The target is carbon monoxide dehydrogenase from Alphaproteobacteria.

Target sequence: MKIEGEFEVEAPRSEVWDRIRDPQVMGACIPGCEAVEQVDDMAYRANISVKVGPIKARFNLLVEVLEERPEHTILSRTSGEEGTRASVVTSDNVVRLCDTDSGGTRVDYAADVSVTGRLGKFGLGIFRKKADQLAAQFVENFRARLGVTA

Starting nanobody, with residues numbered sequentially along each chain: DVQLVESGGGLVQAGGSLRVSCAASGRTLNEYTMGWFRQAPGKEREFVAAIHWLFGSTYYADSVKGRFTISRDSAKNTVYLQMNSLKPEDTAVYYCAAKDWIGGDWVTNPDDVDYWGQGTQVTVSS

Folding the sequences together gives this model.
């Protein structure tokens, strides 16, 4: 399931990059994120709880930065499980930053998410709607944090 | 710029195997999905297979699953399509394609492809 979108923020690319690369900032913007632990410069763990209708899921995720071009692109892989190995989640992710004409930053993102096991037995359409909702809320939260710095 | 050069096409009898290659010029491919489309006479260009350069994720059309294998060699900037158990209906011009992973569907719409090769003919005789 490919999830993609774009948004703009009124902050220079260097500031946006510093925030996206900070796991504590990213964790604070992700709805349902309960804990973030940095493993090393290029990896962190996150615990995230979500509800999709009657379905409740808690994920233990590892995010690994596989390659980056500072202030431009991050390619990462998210992996982990929901429950006690009831579901397995993987995601291949790209985030790209570009300057806007007004001195801000355009953020383009894409993720190819795969889920197997208990949650994988549900239709992907249900998870797509929730993923879009979480992405929109992330964007709102992220913009608010950058606006506080303005 | 990405420039794509295919090679390895030819004539092969049904049930046989063939490998086509696509060499990419000079640029890092890490943000790209690369793959193959094909076009038989009188038909639309159709998706065959794709691989994300960095992530290694692969995608196949249902018509080729289990028979075709896509792979890459990072040292040579080359994508391979190994075609086994070939059928006369696999006869087509095979086009190498590269698409930025962000934007559009990565595999299904030829209009979203950013770079095309000139194609290589594969002919499967009965």
């Amino acid at each position: 399931m490919k999830i993609e979108g774009e948004f703009e923020v009124e902050a220079p690319r260097s500031e946006v990059w510093d925030r996206i690369r900070d796991p504590q900032v990213m964790g604070a913007c992700i709805p349902g994120c309960e804990a973030v632990e940095q493993v090393d410069d290029m990896a962190y763990r996150a615990n995230i709880s979500v509800k999709v209708g009657p379905i409740k899921a808690r994920f233990n995720l590892l995010v690994e930065v596989l390659e980056e071009r500072p202030e431009h692109t991050i390619l990462s892989r998210t992996s982990g499980e929901e429950g006690t190995r009831a579901s397995v989640v993987t995601s291949d992710n790209v985030v790209r930053l570009c300057d806007t004409d007004s001195g801000g930053t355009r953020v383009d993102y894409a993720a190819d998410v795969s889920v197997t096991g208990r949650l994988g037995k549900f239709g992907l359409g249900i998870f797509r709607k929730k993923a879009d909702q979480l992405a929109a809320q992330f964007v709102e939260n992220f913009r608010a944090r950058l606006g506080v710095t303005a | 710029d990405v420039q794509l050069v295919e090679s390895g096409g030819g004539l092969v009898q049904a049930g046989g195997s063939l490998r086509v290659s696509c060499a990419a010029s000079g640029r890092t491919l890490n943000e790209y999905t690369m793959g193959w489309f094909r076009q038989a006479p009188g038909k639309e260009r159709e998706f065959v297979a794709a691989i994300h350069w960095l992530f290694g994720s692969t995608y196949y059309a249902d018509s080729v699953k289990g028979r075709f294998t896509i792979s890459r060699d990072s040292a040579k900037n080359t994508v391979y399509l190994q075609m086994n158990s070939l059928k006369p209906e696999d006869t087509a011009v095979y086009y190498c394609a590269a698409k930025d992973w962000i934007g559009g569907d990565w595999v299904t719409n030829p209009d979203d492809v950013d770079y095309w090769g000139q194609g290589t003919q594969v002919t499967v005789s009965s």

All structures here are computed, and every change in binding is a model's prediction rather than a measurement.

## Variant 1: L54F, W101F

The nanobody's L54, in CDR2, rested on the target's L75. In CDR3, W101 covered target residues D92, N93, V94 and A110 through D112, and its backbone hydrogen-bonded to K2. Introducing L54F and W101F raised predicted binding, making this the baseline.

F54 reached the target's L66 and E67 as well as L75. F101 kept the backbone bond and settled on V94 and A110, while neighboring I102 picked up target Y109. Broader coverage at 54 or a neater fit at 101 could explain the gain.

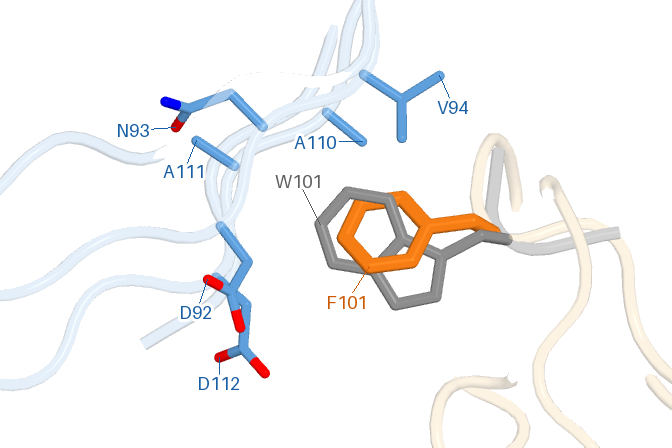
W101F beside target D92, V94, A110 and D112, with the old side chain gray, the new one orange and target residues blue. The close-ups each come from a single predicted structure, whose polar contacts are dashed; some don't hold up in repeat predictions, and the text doesn't count them.

## Variant 2: E31T, F55H, I102W

E31, in CDR1, formed salt bridges with the target's R69 and R96. F55 lay against target L66, L75 and V94, among others, and I102 against V94, R96, D108 and Y109. Carrying these mutations, the nanobody was predicted to bind far worse than the baseline.

The model could not place it confidently. Lost charge, a more polar ring and added bulk were all plausible causes.

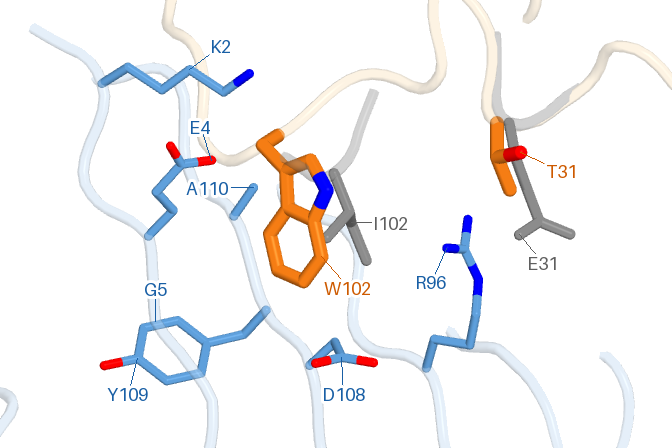
I102W and E31T overlaid on the baseline pose, near target E4, R96 and D108.

## Variant 3: N30D, H52R, Y59F

N30 hydrogen-bonded to the target's E67 and Y59 to its D112, while H52 had no steady partner. The computed verdict on this trio was stabilizing, and it became the baseline.

R52 formed a salt bridge with target D112, and E31 gained a hydrogen bond to target T73. These may have outweighed several costs: F59 only grazed D112, S57 lost its hydrogen bond to target D92, and D30 and R52 sat near like charges, the target's E67 and K2 respectively.

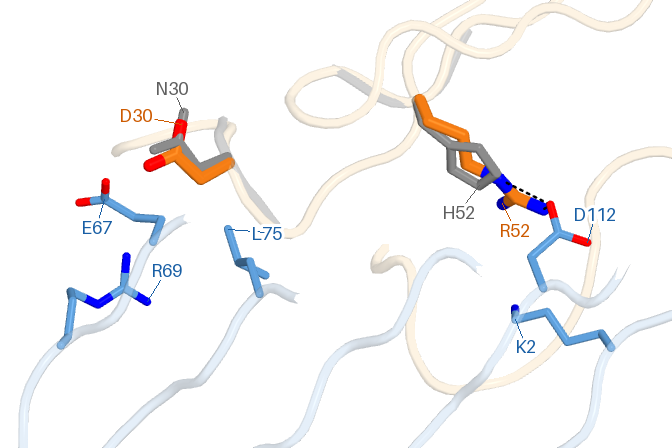
N30D and H52R with target K2, E67, R69 and D112.

## Variant 4: E31I, G104Y, W106P

E31 held the target's R69, R96 and T73. In CDR3, G104's backbone hydrogen-bonded to target K2 and E4, while W106 made no lasting contact. With these mutations, the complex was expected to form far less readily.

No reliable pose emerged. Isoleucine cannot form salt bridges, and replacing glycine or adding proline may have reshaped the loop.

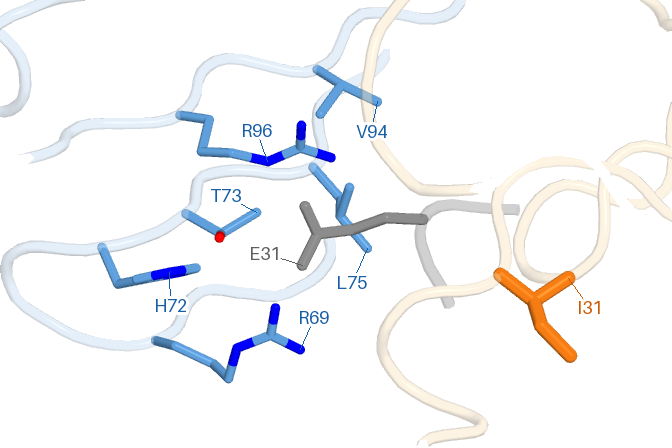
E31I overlaid on the baseline pose, near target R69, T73 and R96.

## Variant 5: E31W, R52T, F101L

E31 and R52 paired with opposite charges on the target, and F101 sat on its K2, V94 and A110. Per the model, these mutations probably lowered affinity sharply.

The binding position became uncertain. Two charges and a central ring disappeared together, so none could be blamed alone.

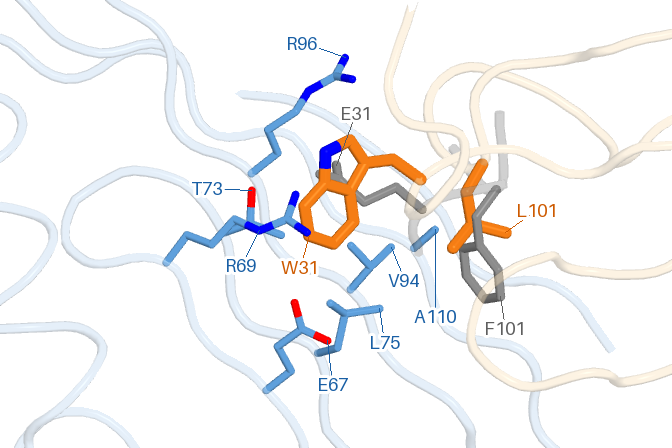
E31W and F101L with target R69, V94, R96 and A110.

## Variant 6: F54L, F101P

F54 covered the target's L66, E67 and L75, while F101 combined side-chain packing with a backbone bond to target K2. Introducing F54L and F101P greatly reduced predicted binding.

The model found no convincing arrangement. Leucine at 54 had been tolerated in the starting design, making proline the likelier problem: it covers little surface and constrains the backbone.

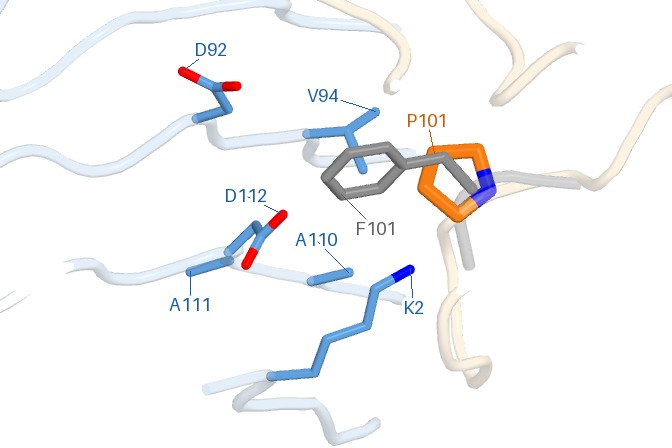
F101P with target K2, V94 and A110.

## Variant 7: S57G, F101H

S57, in CDR2, only brushed the target's D92, while F101 lay over its V94 and A110. Carrying both mutations, the nanobody bound far worse than the baseline in the prediction.

Its placement was unresolved. Histidine's smaller, polar ring may suit that hydrophobic patch poorly, though glycine could also have loosened CDR2.

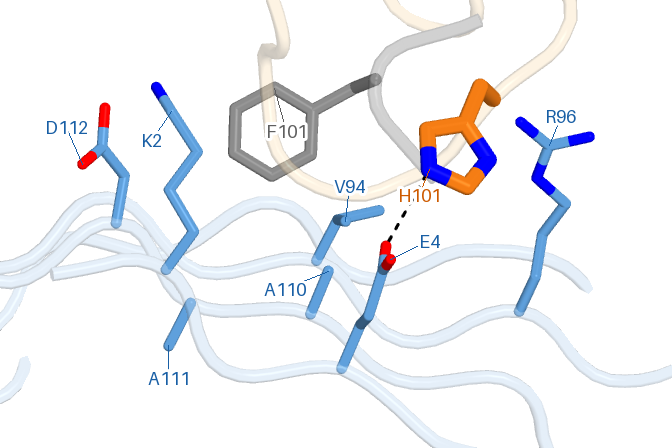
F101H with target K2, V94, A110 and D112.

## Variant 8: R52F, F59I, D100N

R52 formed a salt bridge with the target's D112, which F59 scarcely reached. D100, in CDR3, paired with target R96. The model judged this combination strongly destabilizing for binding.

It gave no trustworthy pose. Even asparagine, close to aspartate in shape, lacks its charge, so the loss of both salt bridges was a likely cause.

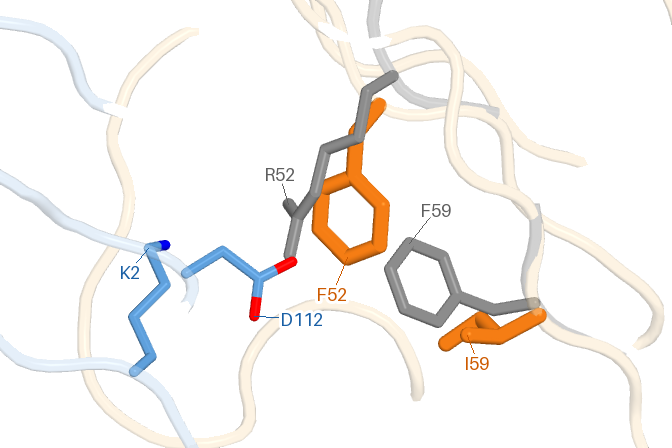
R52F and F59I overlaid on the baseline pose, near target K2 and D112.

## Variant 9: D30F, F59L, F101L

D30 sat near the target's like-charged E67, F59 skimmed its D112, and F101 covered its V94 and A110. After these mutations, the complex was predicted to form much less readily.

No interface could be assigned with confidence. Any relief from repulsion at 30 was apparently not enough, and F101L was a suspect shared with variant 5.

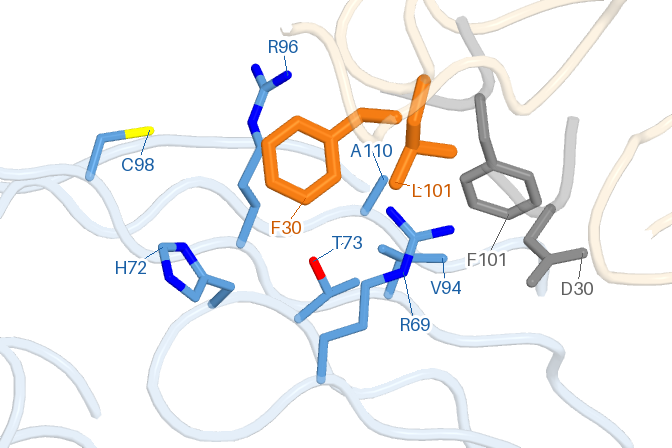
F101L and D30F with target R69, V94, R96 and A110.

## Variant 10: E31L, F101L

E31 bridged the target's R69 and R96, and F101 rested on the nearby V94 and A110. According to the model, two leucines here probably cut affinity steeply.

The pose was again uncertain. Leucine supplies neither a negative charge nor a broad, flat face, and either loss may have mattered.

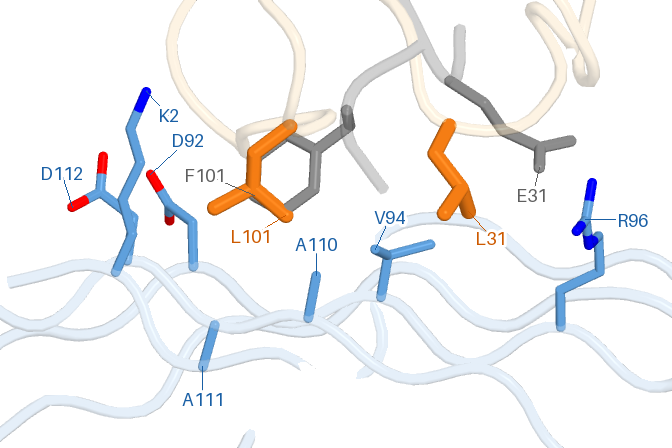
F101L and E31L with target V94, R96 and A110.

## Variant 11: D30F, I102M

D30 lay close to the target's E67, while I102 nestled against its V94, R96, D108 and Y109. Introducing D30F and I102M lowered predicted binding by a wide margin.

This time there was a pose. F30 touched target E67, R69 and L75, and M102 kept isoleucine's partners while adding A110. These contacts did not explain the drop, a reminder that touching more surface need not help.

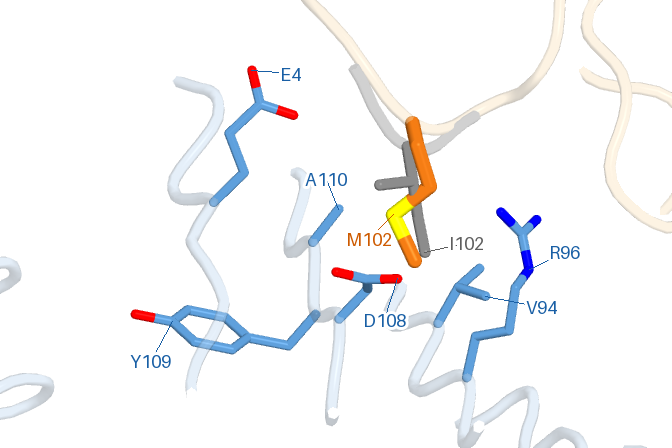
I102M with target V94, R96, D108, Y109 and A110.

## Variant 12: E31A, I102A

E31 and I102 both met the target's R96, one through charge and the other through packing. Carrying alanine at both positions, the nanobody was expected to bind far more weakly than the baseline.

The model could not settle on a complex. Shortening both side chains presumably removed salt bridges and left a gap over target V94.

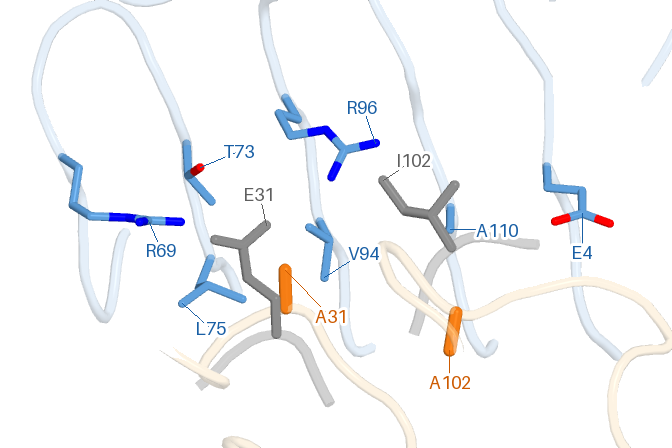
I102A and E31A with target R69, V94 and R96.

## Variant 13: F55W, F101K

F55 lay on the target's L66, L75, D92 and V94, and F101 shared V94 with it. The predicted effect of this pair was severely destabilizing.

No dependable pose remained. Lysine would bring a positive charge to a hydrophobic patch beside target K2, and tryptophan may have crowded the site at 55.

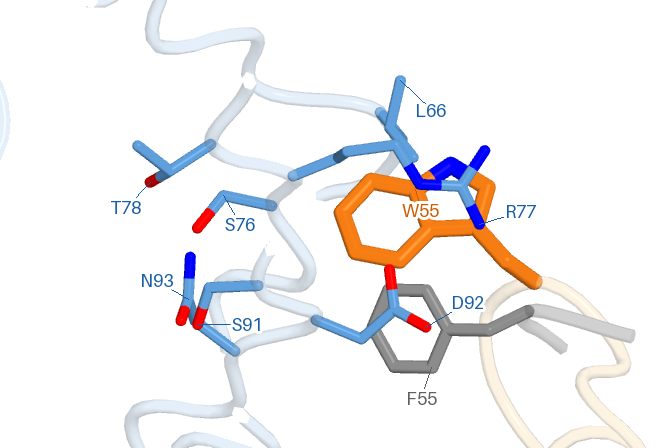
F55W overlaid on the baseline pose, near target L66, R77 and D92.

## Variant 14: R52Y, F101M

R52 paired with the target's D112, and F101 pressed against its K2, V94 and A110. With both mutated, the modelled complex formed far less readily.

Its geometry was left in doubt. Tyrosine could not preserve the salt bridge, and flexible methionine may have been a poor substitute for a rigid ring.

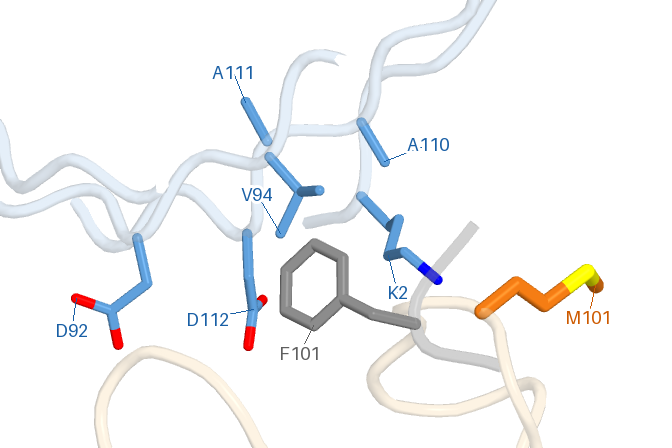
F101M overlaid on the baseline pose, near target K2, V94 and A110.

## Variant 15: S57K, V113A

S57 made only glancing contact with the target's D92, and V113, in CDR3, had no steady target partner. Per the model, these mutations probably boosted affinity, and both entered the baseline.

K57 joined R52 in pairing with target D112 and also hydrogen-bonded to target S114. A113 still made no consistent contact, so lysine's reach and charge were the likelier source of the gain, although an indirect effect of alanine remained possible.

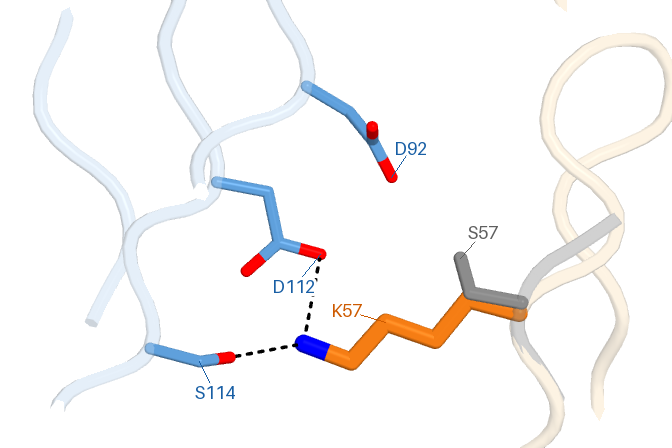
S57K with target D92, D112 and S114.

## Variant 16: D30E, R52N, D105Y

In the new baseline, D30 formed a salt bridge with the target's R69. R52 still paired with target D112, and D105, in CDR3, just brushed target K2. Introducing these mutations weakened predicted binding dramatically.

The nanobody had no clear placement. Every replacement of R52 had removed its charge and fared badly, suggesting a role for that salt bridge, though each came with other mutations.

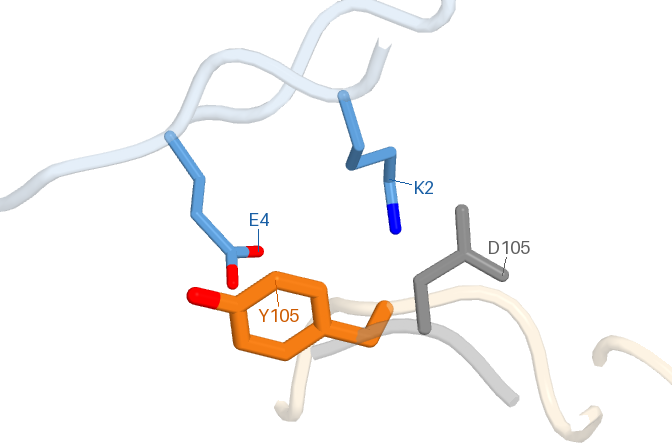
D105Y overlaid on the baseline pose, near target K2 and E4.

## Variant 17: D100W, F101W

D100 paired with the target's R96. F101 now contacted target K2, D92, V94, A110 and D112. Carrying two tryptophans here, the nanobody was predicted to bind worse than the baseline.

W100 traded its salt bridge for packing on target V94, R96 and D108 through A110, and W101 lost the backbone bond to K2. Elsewhere, E31 let go of target R96, F55 left target L66 and V94, and D30 sat near like-charged E67. The added bulk seemed to displace useful contacts.

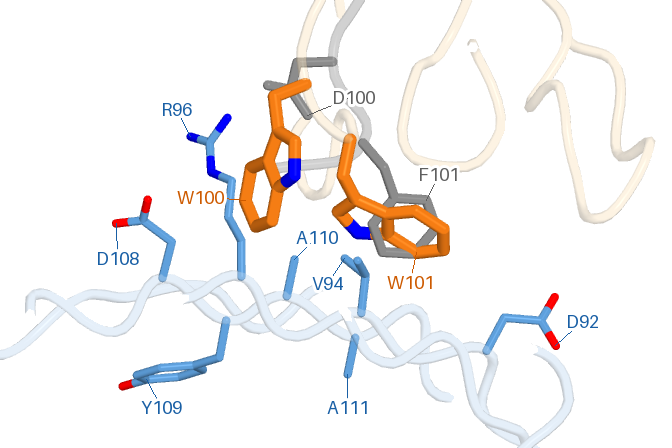
F101W and D100W with target D92, V94, R96 and A110.

## Variant 18: E31D, F101W, G104H

E31 reached both R69 and R96 on the target, F101 covered the patch around its V94, and G104's backbone bonded to its K2 and E4. The computed verdict was strongly destabilizing for binding.

The shorter D31 kept only the R96 salt bridge, and H104 hardly met K2 or E4. W101 retained its backbone bond but lost target A110, while F55 slipped off V94. Glutamate's length and glycine's compactness may both have mattered.

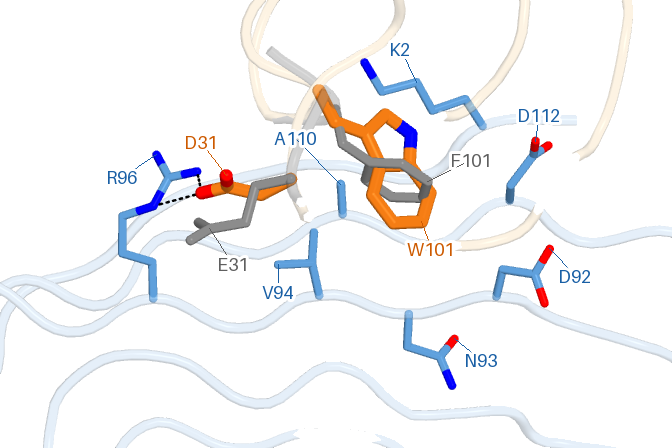
F101W and E31D with target K2, D92, V94 and R96.

## What this target wants

The best design was variant 15, carrying N30D, H52R, L54F, S57K, Y59F, W101F and V113A. It was predicted to bind far better than the starting nanobody, with a confidently modelled interface.

Final sequence: DVQLVESGGGLVQAGGSLRVSCAASGRTLDEYTMGWFRQAPGKEREFVAAIRWFFGKTFYADSVKGRFTISRDSAKNTVYLQMNSLKPEDTAVYYCAAKDFIGGDWVTNPDDADYWGQGTQVTVSS

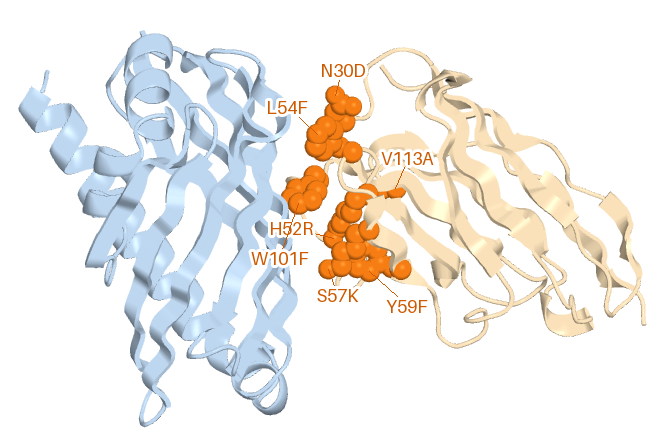
The final complex, with the target pale blue, the nanobody pale orange and side chains that differ from the start as orange spheres.

The predictions favor a hydrophobic center on the target's strands. The nanobody's F54 and F55 cover the area around target L66 and L75, while F101 and I102 cover the area around V94. Phenylalanine looked best at 101, and only it and tryptophan appeared in confident poses.

Around that center, they favor complementary charges: the nanobody's D30, E31 and D100 against target R69 and R96, and its R52 and K57 against target D112. Glycines at 103 and 104 offer backbone hydrogen bonds to target E4 and, from 104, K2.

Mutations always came in groups, so individual assignments remain inferences. Still, the predictions argue against removing those charges, shortening E31, putting a smaller or polar side chain at 101, or adding bulk at 100 and 104.